# Substitutions in a nanobody against a surface-adhesin protein E-like target

The target is a surface-adhesin protein E-like domain-containing protein from a Burkholderiaceae bacterium.

Target sequence: MRYLNLIFLVFISSNVLSASWIEVGDAIYVDVNSIKKDKGLVFYSSLENMTTMGLNSVVVTHEANCAKRQVKELNILYYGQPMGQGELVEKKTLNNIKSIEPNTKKYYAMKFACQKAK

Starting nanobody, numbered sequentially along the chain: DVQLVESGGGVVQPGGSLRLSCVASGYTISGLAMGWYRQAPGKEREKVAHIVDSRFPAYADSAKGRFTISRDESKNTVYLQMNSLRPEDTAAYYCRASIENTPDYYWGQGTLVTVSS

All structures and changes in binding described here are computed predictions, unconfirmed by measurement.

## Trial 1: H50Y/F56Y/Y105K

For H50Y/F56Y/Y105K, the predicted binding verdict is neutral, and the starting design remains the incumbent. In CDR2, Tyr50 keeps the histidine's contacts with target Glu23 and Val24 and adds another hydrogen bond to Glu23. Binder Tyr56 rests against the target helix at Gln115 and Lys116, as phenylalanine does, and also reaches Phe112. In CDR3, Lys105 trades the tyrosine's hydrogen bond to target Glu23 for a salt bridge while still bonding to target Tyr29. The added contacts bring no evident net gain.

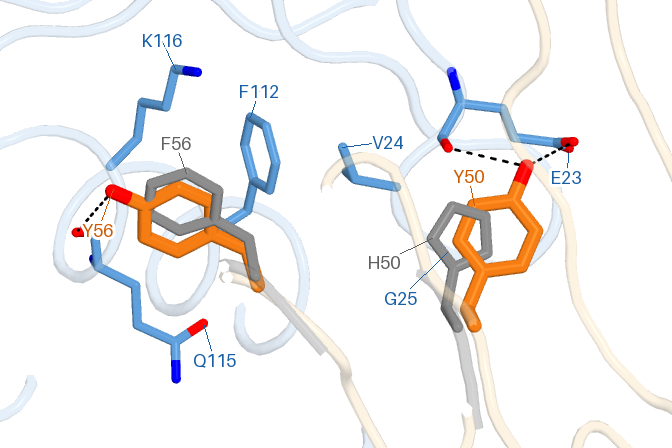
H50Y and F56Y near target Glu23, Val24, Phe112, Gln115 and Lys116, with old side chains gray, new ones orange and target residues blue. In every panel, a dashed line is a polar contact in that particular model; the text follows the consensus of the predictions, so the two can differ.

## Trial 2: V52I/Y59W/E100P

V52I/Y59W/E100P probably makes a worse binder, by prediction, and is set aside. In the incumbent, CDR2 Val52 lies against target Ile22 and Phe112, while CDR2 Tyr59 has no consistent contact. CDR3 Glu100 hydrogen-bonds to target Ser20 and touches Ile22. The variant cannot be placed reliably on the target. Isoleucine may crowd the valine's hydrophobic site, but the substitutions cannot be judged separately.

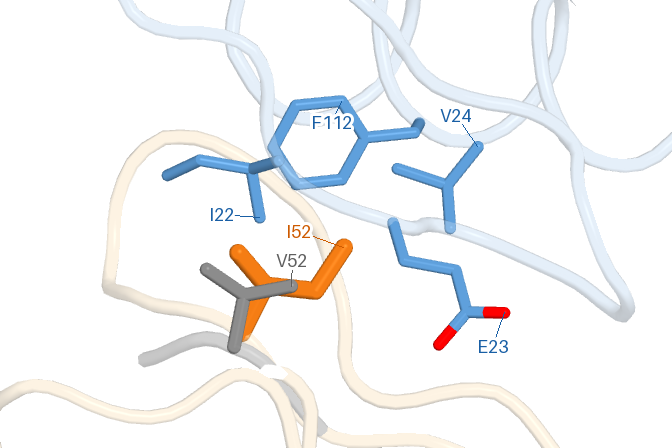
V52I near target Ile22, Glu23, Val24 and Phe112, with the variant overlaid on the incumbent's pose.

## Trial 3: D53Y/E100M/N101D

Once D53Y/E100M/N101D is made, the predicted interaction is severely undermined, so the incumbent stands. CDR2 Asp53 only grazes target Lys116, and methionine cannot reproduce the side-chain polarity of binder Glu100. CDR3 Asn101 normally hydrogen-bonds to the backbone of target Ala19 and Trp21. Aspartate has a similar shape but lacks the amide donor, a plausible liability, though no dependable structure is available to check this.

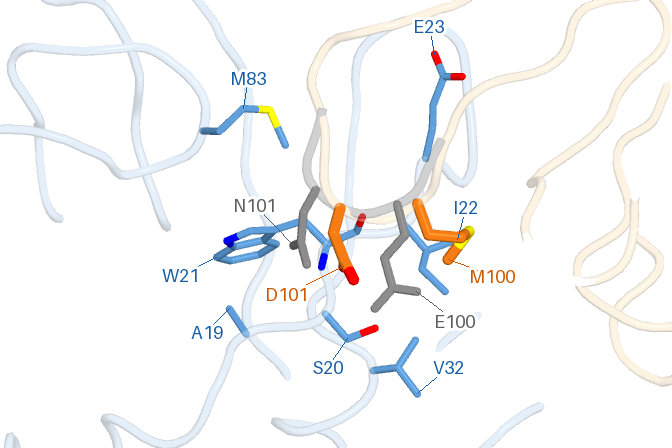
N101D and E100M near target Ala19, Ser20, Trp21 and Ile22, superimposed on the incumbent's pose.

## Trial 4: S98A/T102A

Against the target, S98A/T102A is predicted to perform far worse than the incumbent, and it is dropped. Both substitutions remove CDR3 hydroxyls. Ser98 hydrogen-bonds to target Glu23, whereas binder Thr102 merely brushes target Tyr29 and Met83. The variant's binding mode is unresolved, but the loss of a polar partner for the target carboxylate may contribute.

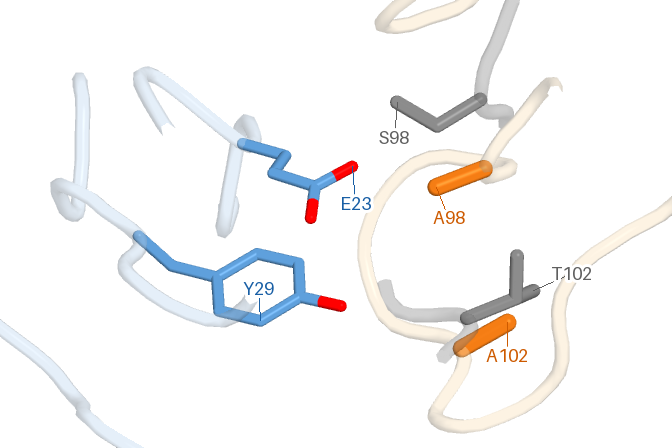
T102A and S98A beside target Glu23 and Tyr29.

## Trial 5: E100G/Y105H

Once E100G/Y105H is introduced, the modelled interaction weakens sharply, leaving the incumbent in place. Glycine removes the CDR3 side chain that meets target Ser20 and Ile22, and may loosen the loop. Histidine shortens binder Tyr105, which hydrogen-bonds to target Glu23 and Tyr29. Without a credible model of the complex, neither can be singled out.

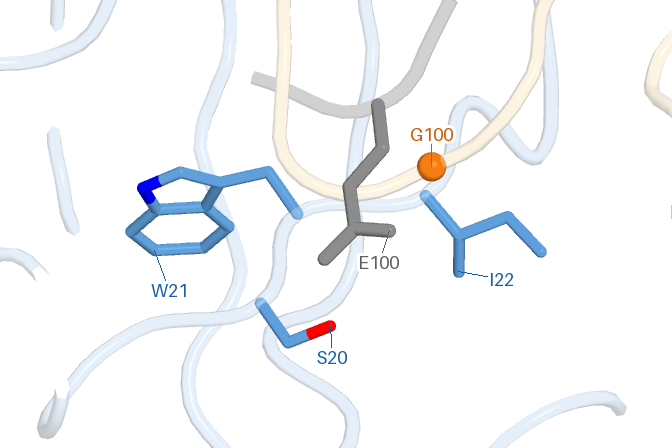
E100G beside target Ser20, Trp21 and Ile22.

## Trial 6: R55Q/F56E

Bearing R55Q/F56E, the binder is expected to bind much less strongly, and the pair is discarded. CDR2 Arg55 sits near the like charge of target Lys116, so glutamine might seem a relief. Glutamate, however, replaces the binder ring that covers target Gln115 and Lys116. No settled pose emerges, and lost aromatic packing may outweigh any electrostatic benefit.

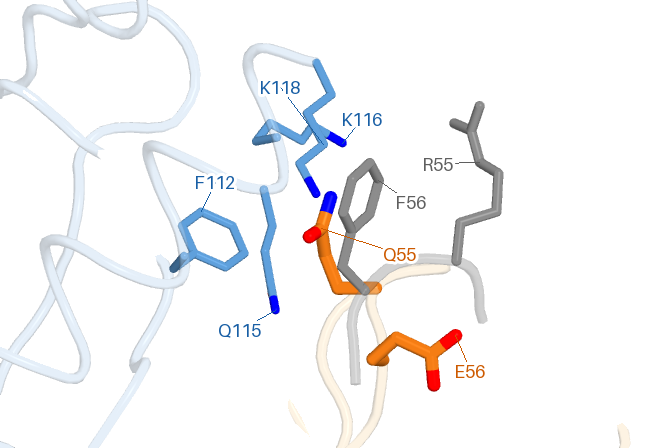
R55Q and F56E near target Phe112, Gln115, Lys116 and Lys118.

## Trial 7: F56W/Y105S

For F56W/Y105S, the computed binding verdict is unfavorable, and the incumbent is retained. Tryptophan enlarges the CDR2 ring facing target Gln115 and Lys116, while serine gives up the CDR3 tyrosine's reach toward target Glu23 and Tyr29. The indole may fit the helix poorly, but the variant's placement is too uncertain to tell.

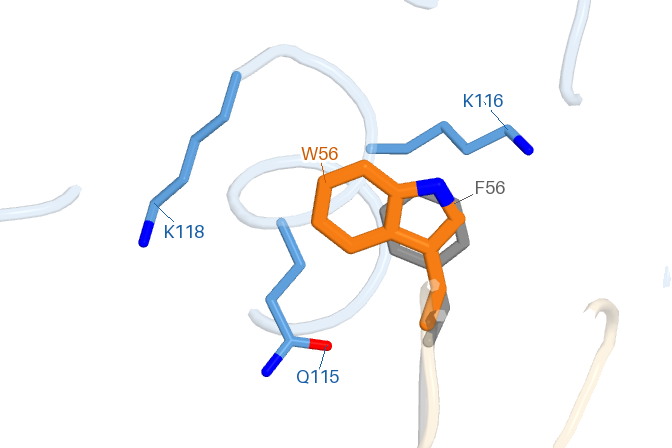
F56W near target Gln115, Lys116 and Lys118.

## Trial 8: D53E/T102S

D53E/T102S probably makes a better binder, by prediction, and becomes the incumbent. In CDR2, the extra methylene of Glu53 turns a glancing contact with target Lys116 into a salt bridge, a likely source of the gain. CDR3 Ser102 stays marginal to target Tyr29 and Met83, like the threonine before it. Binder Asn101 gains packing against target Trp21. The prediction improves even though binder Ser98 and Tyr105 lose their hydrogen bonds to target Glu23 and Tyr29, respectively.

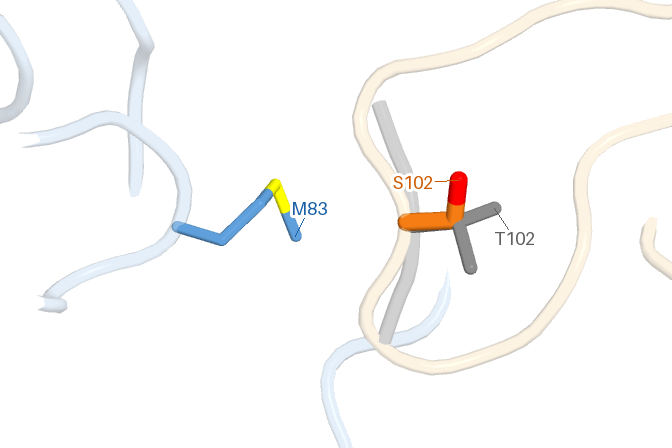
T102S beside target Met83.

## Trial 9: F56Q/S98I

Once F56Q/S98I is made, the modelled interaction is badly undermined, and neither substitution is kept. CDR2 Phe56 now covers target Phe112, Gln115 and Lys116, a surface that flexible, polar glutamine probably suits less well. CDR3 Ser98 only skims target Glu23 and Tyr29, but isoleucine would put a bulky nonpolar group near that carboxylate. Both explanations are tentative, since the variant has no reliable pose.

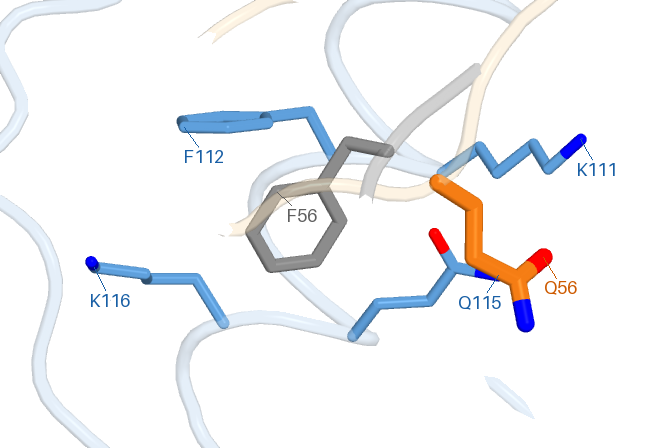
F56Q near target Lys111, Phe112, Gln115 and Lys116, overlaid on the incumbent's pose.

## Trial 10: V52L/N101G

Against the target, V52L/N101G performs far worse than the incumbent in the prediction and is rejected. CDR2 Val52 nestles against target Val24 and Phe112, where leucine may be too long. CDR3 Asn101 bonds to the backbone of target Ala19 and Trp21. Glycine could keep the main-chain bond but offers no side-chain amide. The complex is too uncertain to show which change matters more.

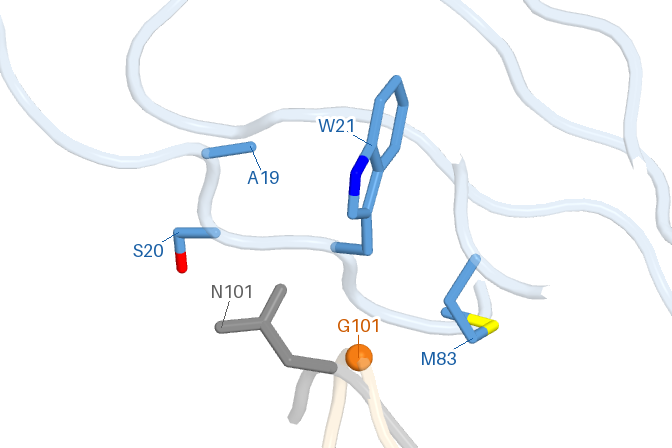
N101G near target Ala19, Ser20, Trp21 and Met83, superimposed on the incumbent's pose.

## Trial 11: V52Y/P103I/Y105H

Once V52Y/P103I/Y105H is introduced, the predicted interaction weakens greatly, and the incumbent holds. Tyrosine demands much more room than CDR2 Val52 occupies beside target Val24 and Phe112. In CDR3, isoleucine replaces the rigid proline resting on target Met83, and histidine replaces the tyrosine bonded to target Glu23. No convincing pose results, consistent with crowding at binder position 52 but not proof of it.

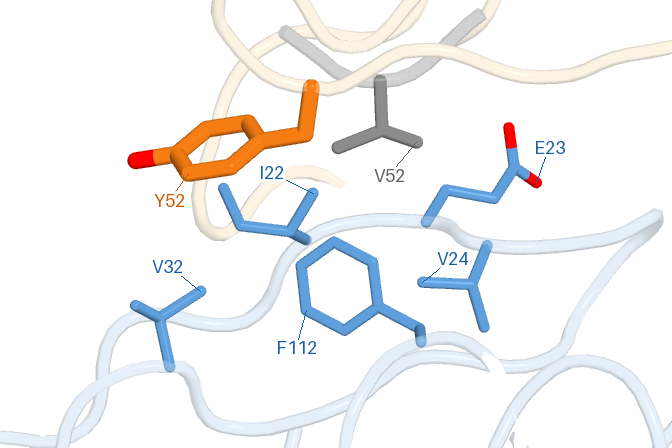
V52Y near target Ile22, Glu23, Val24 and Phe112.

## Trial 12: A33T/F56Y

Bearing A33T/F56Y, the binder is predicted to bind more strongly, and this variant becomes the incumbent. CDR1 Ala33 scarcely reaches target Ile22 and Glu23, whereas threonine packs against Glu23 and hydrogen-bonds to its backbone. CDR2 Tyr56 meets the same helix residues as phenylalanine, which suggests, without isolating it, that Thr33 matters more. Binder Ser102 also gains a backbone hydrogen bond to target Tyr29. Binder Arg55 no longer lies close to target Lys116, and binder His50 loses its packing on target Val24.

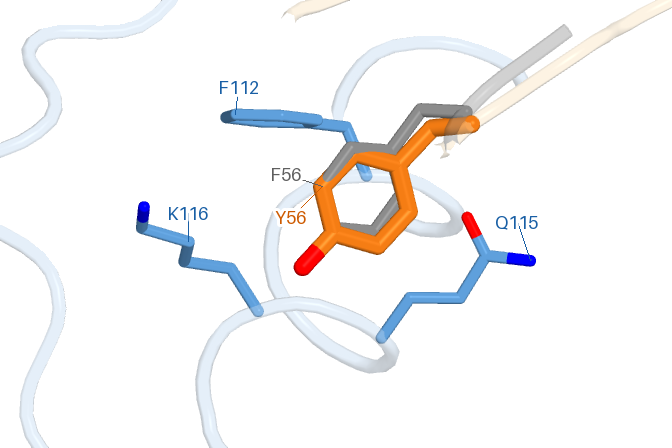
F56Y beside target Phe112, Gln115 and Lys116.

## Trial 13: Y56F/P57I/E100P

For Y56F/P57I/E100P, the predicted binding verdict is favorable, and all three are carried forward. The restored CDR2 Phe56 keeps target Phe112 and Gln115, leaves Lys116, and gains Val24, Tyr108 and Lys111. Neighboring binder Ile57 makes no lasting contact, where proline grazed target Lys111, but may let the loop settle differently.

CDR3 Pro100 gives up the glutamate's contacts with target Ser20 and keeps the packing on Ile22, perhaps stiffening the loop. Binder Ser102 loses its bond to target Tyr29. E100P also appears in the unfavorable Trial 2, so its partners or the surrounding sequence evidently matter.

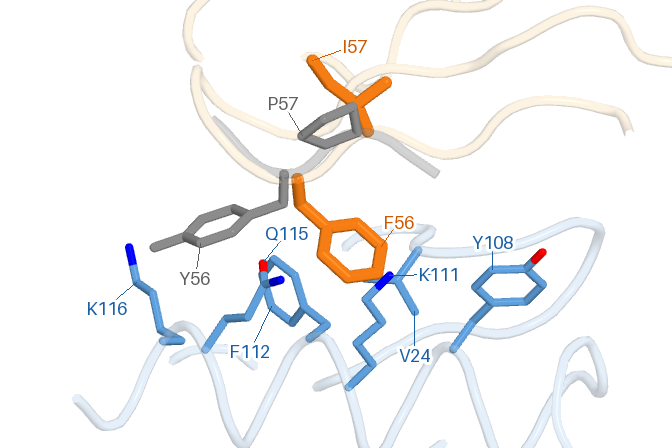
Y56F and P57I near target Val24, Tyr108, Lys111, Phe112, Gln115 and Lys116.

## Trial 14: T33F/S98T/Y105T

T33F/S98T/Y105T is probably a better binder, as modelled, and takes over as incumbent. CDR1 Phe33 exchanges the threonine's backbone hydrogen bond for packing on target Glu23 and Gly25, where the absence of a side chain leaves room for a ring. CDR3 Thr98 adds a hydrogen bond to target Glu23 to the serine's packing. Binder Thr105 loses the tyrosine's contacts with that glutamate, so these are dispensable here.

Elsewhere, framework Lys47 gains a hydrogen bond to target Tyr108, and binder His50 packs against target Gly25 and Tyr108. Binder Tyr37, Phe56 and Asn101 lose contacts with target Asp26, Val24 and Ala19, respectively. With so much rearranged, no single substitution can take the credit.

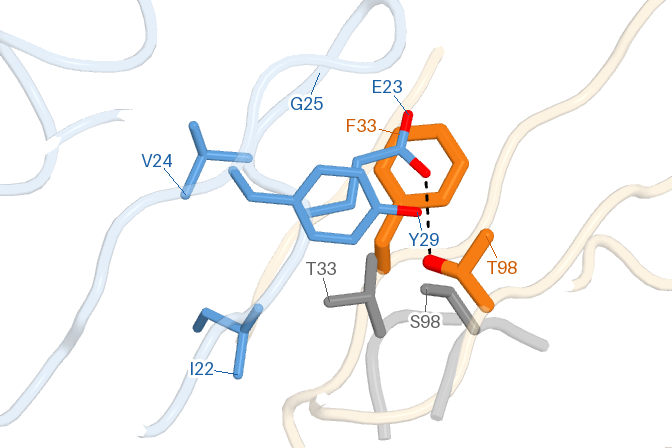
T33F and S98T near target Ile22, Glu23, Val24, Gly25 and Tyr29.

## Trial 15: R96Q/S102K

Once R96Q/S102K is made, the predicted interaction is preserved at about the same level, and the incumbent stays. In CDR3, Gln96 loses the arginine's salt bridge to target Glu23, while Lys102 remains as peripheral to target Tyr29 and Met83 as serine. The contacts do not explain why losing the bridge appears to cost so little.

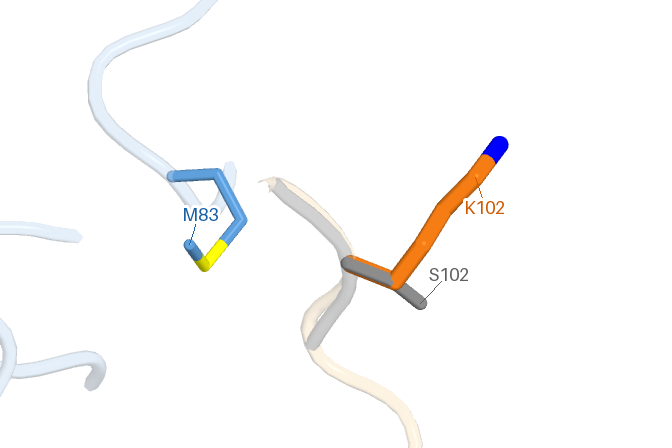
S102K beside target Met83.

## Trial 16: H50Y/F56I/N101R

Against the target, H50Y/F56I/N101R is expected to perform far worse than the incumbent and is not adopted. In CDR2, tyrosine enlarges the histidine lying against target Gly25 and Tyr108, and isoleucine removes the flat ring from the target helix. In CDR3, long, charged arginine replaces the compact asparagine bonded to the backbone of target Trp21. No trustworthy pose emerges. H50Y is part of the neutral Trial 1, so the other two are likelier causes, although the surroundings have since changed.

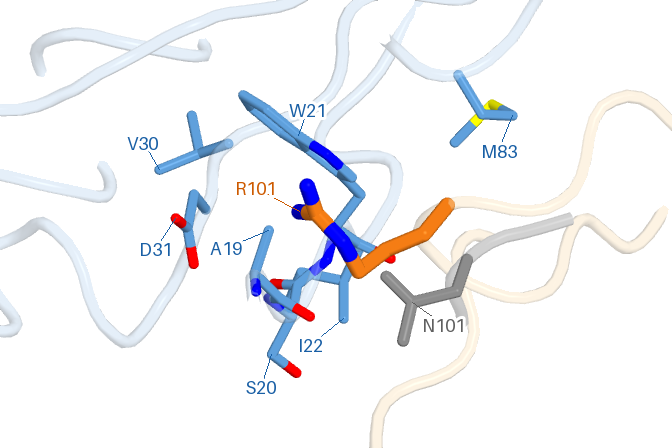
N101R near target Ala19, Ser20, Trp21 and Ile22, overlaid on the incumbent's pose.

## The resulting design

The best design comes from Trial 14 and carries A33F/D53E/P57I/S98T/E100P/T102S/Y105T. It is predicted to bind far better than the starting nanobody, and its interface is modelled with confidence.

Its sequence is: DVQLVESGGGVVQPGGSLRLSCVASGYTISGLFMGWYRQAPGKEREKVAHIVESRFIAYADSAKGRFTISRDESKNTVYLQMNSLRPEDTAAYYCRATIPNSPDTYWGQGTLVTVSS

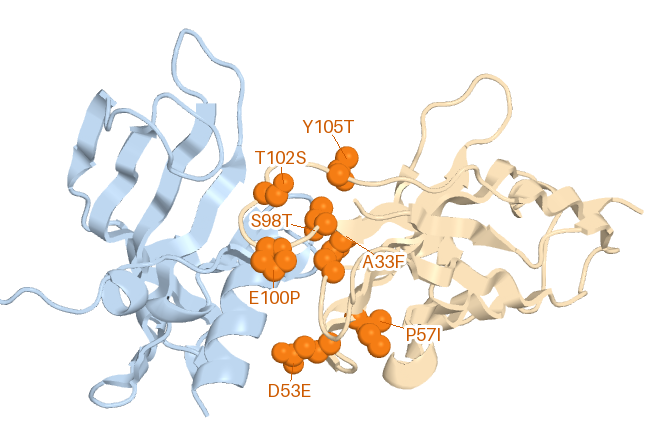
The whole final complex, with the target pale blue, the binder pale orange and side chains that differ from the start as orange spheres.

## What the target wants from a binder

Along the target strand from Trp21 to Gly25, the predictions favor binder Asn101 bonded to the backbone of Trp21, and Pro100 against Ile22. They also favor a small hydroxyl side chain at binder position 98 for target Glu23, and Phe33 over target Glu23 and Gly25.

At the target helix, they favor compact binder Val52 against Phe112, phenylalanine or tyrosine at binder position 56, and an acid at 53 long enough to reach target Lys116. Binder His50 and Lys47 engage target Tyr108, Lys47 also pairs with target Asp26, and binder Pro103 rests on target Pro82 and Met83. The binder's Arg96 salt bridge and Tyr105 contacts appear dispensable in at least one setting.

The predictions argue against enlarging binder Val52, replacing Asn101, placing nonpolar residues at 98, or putting tryptophan or nonaromatic residues at 56. Every trial combines substitutions, so these preferences are inferred from patterns across the variants.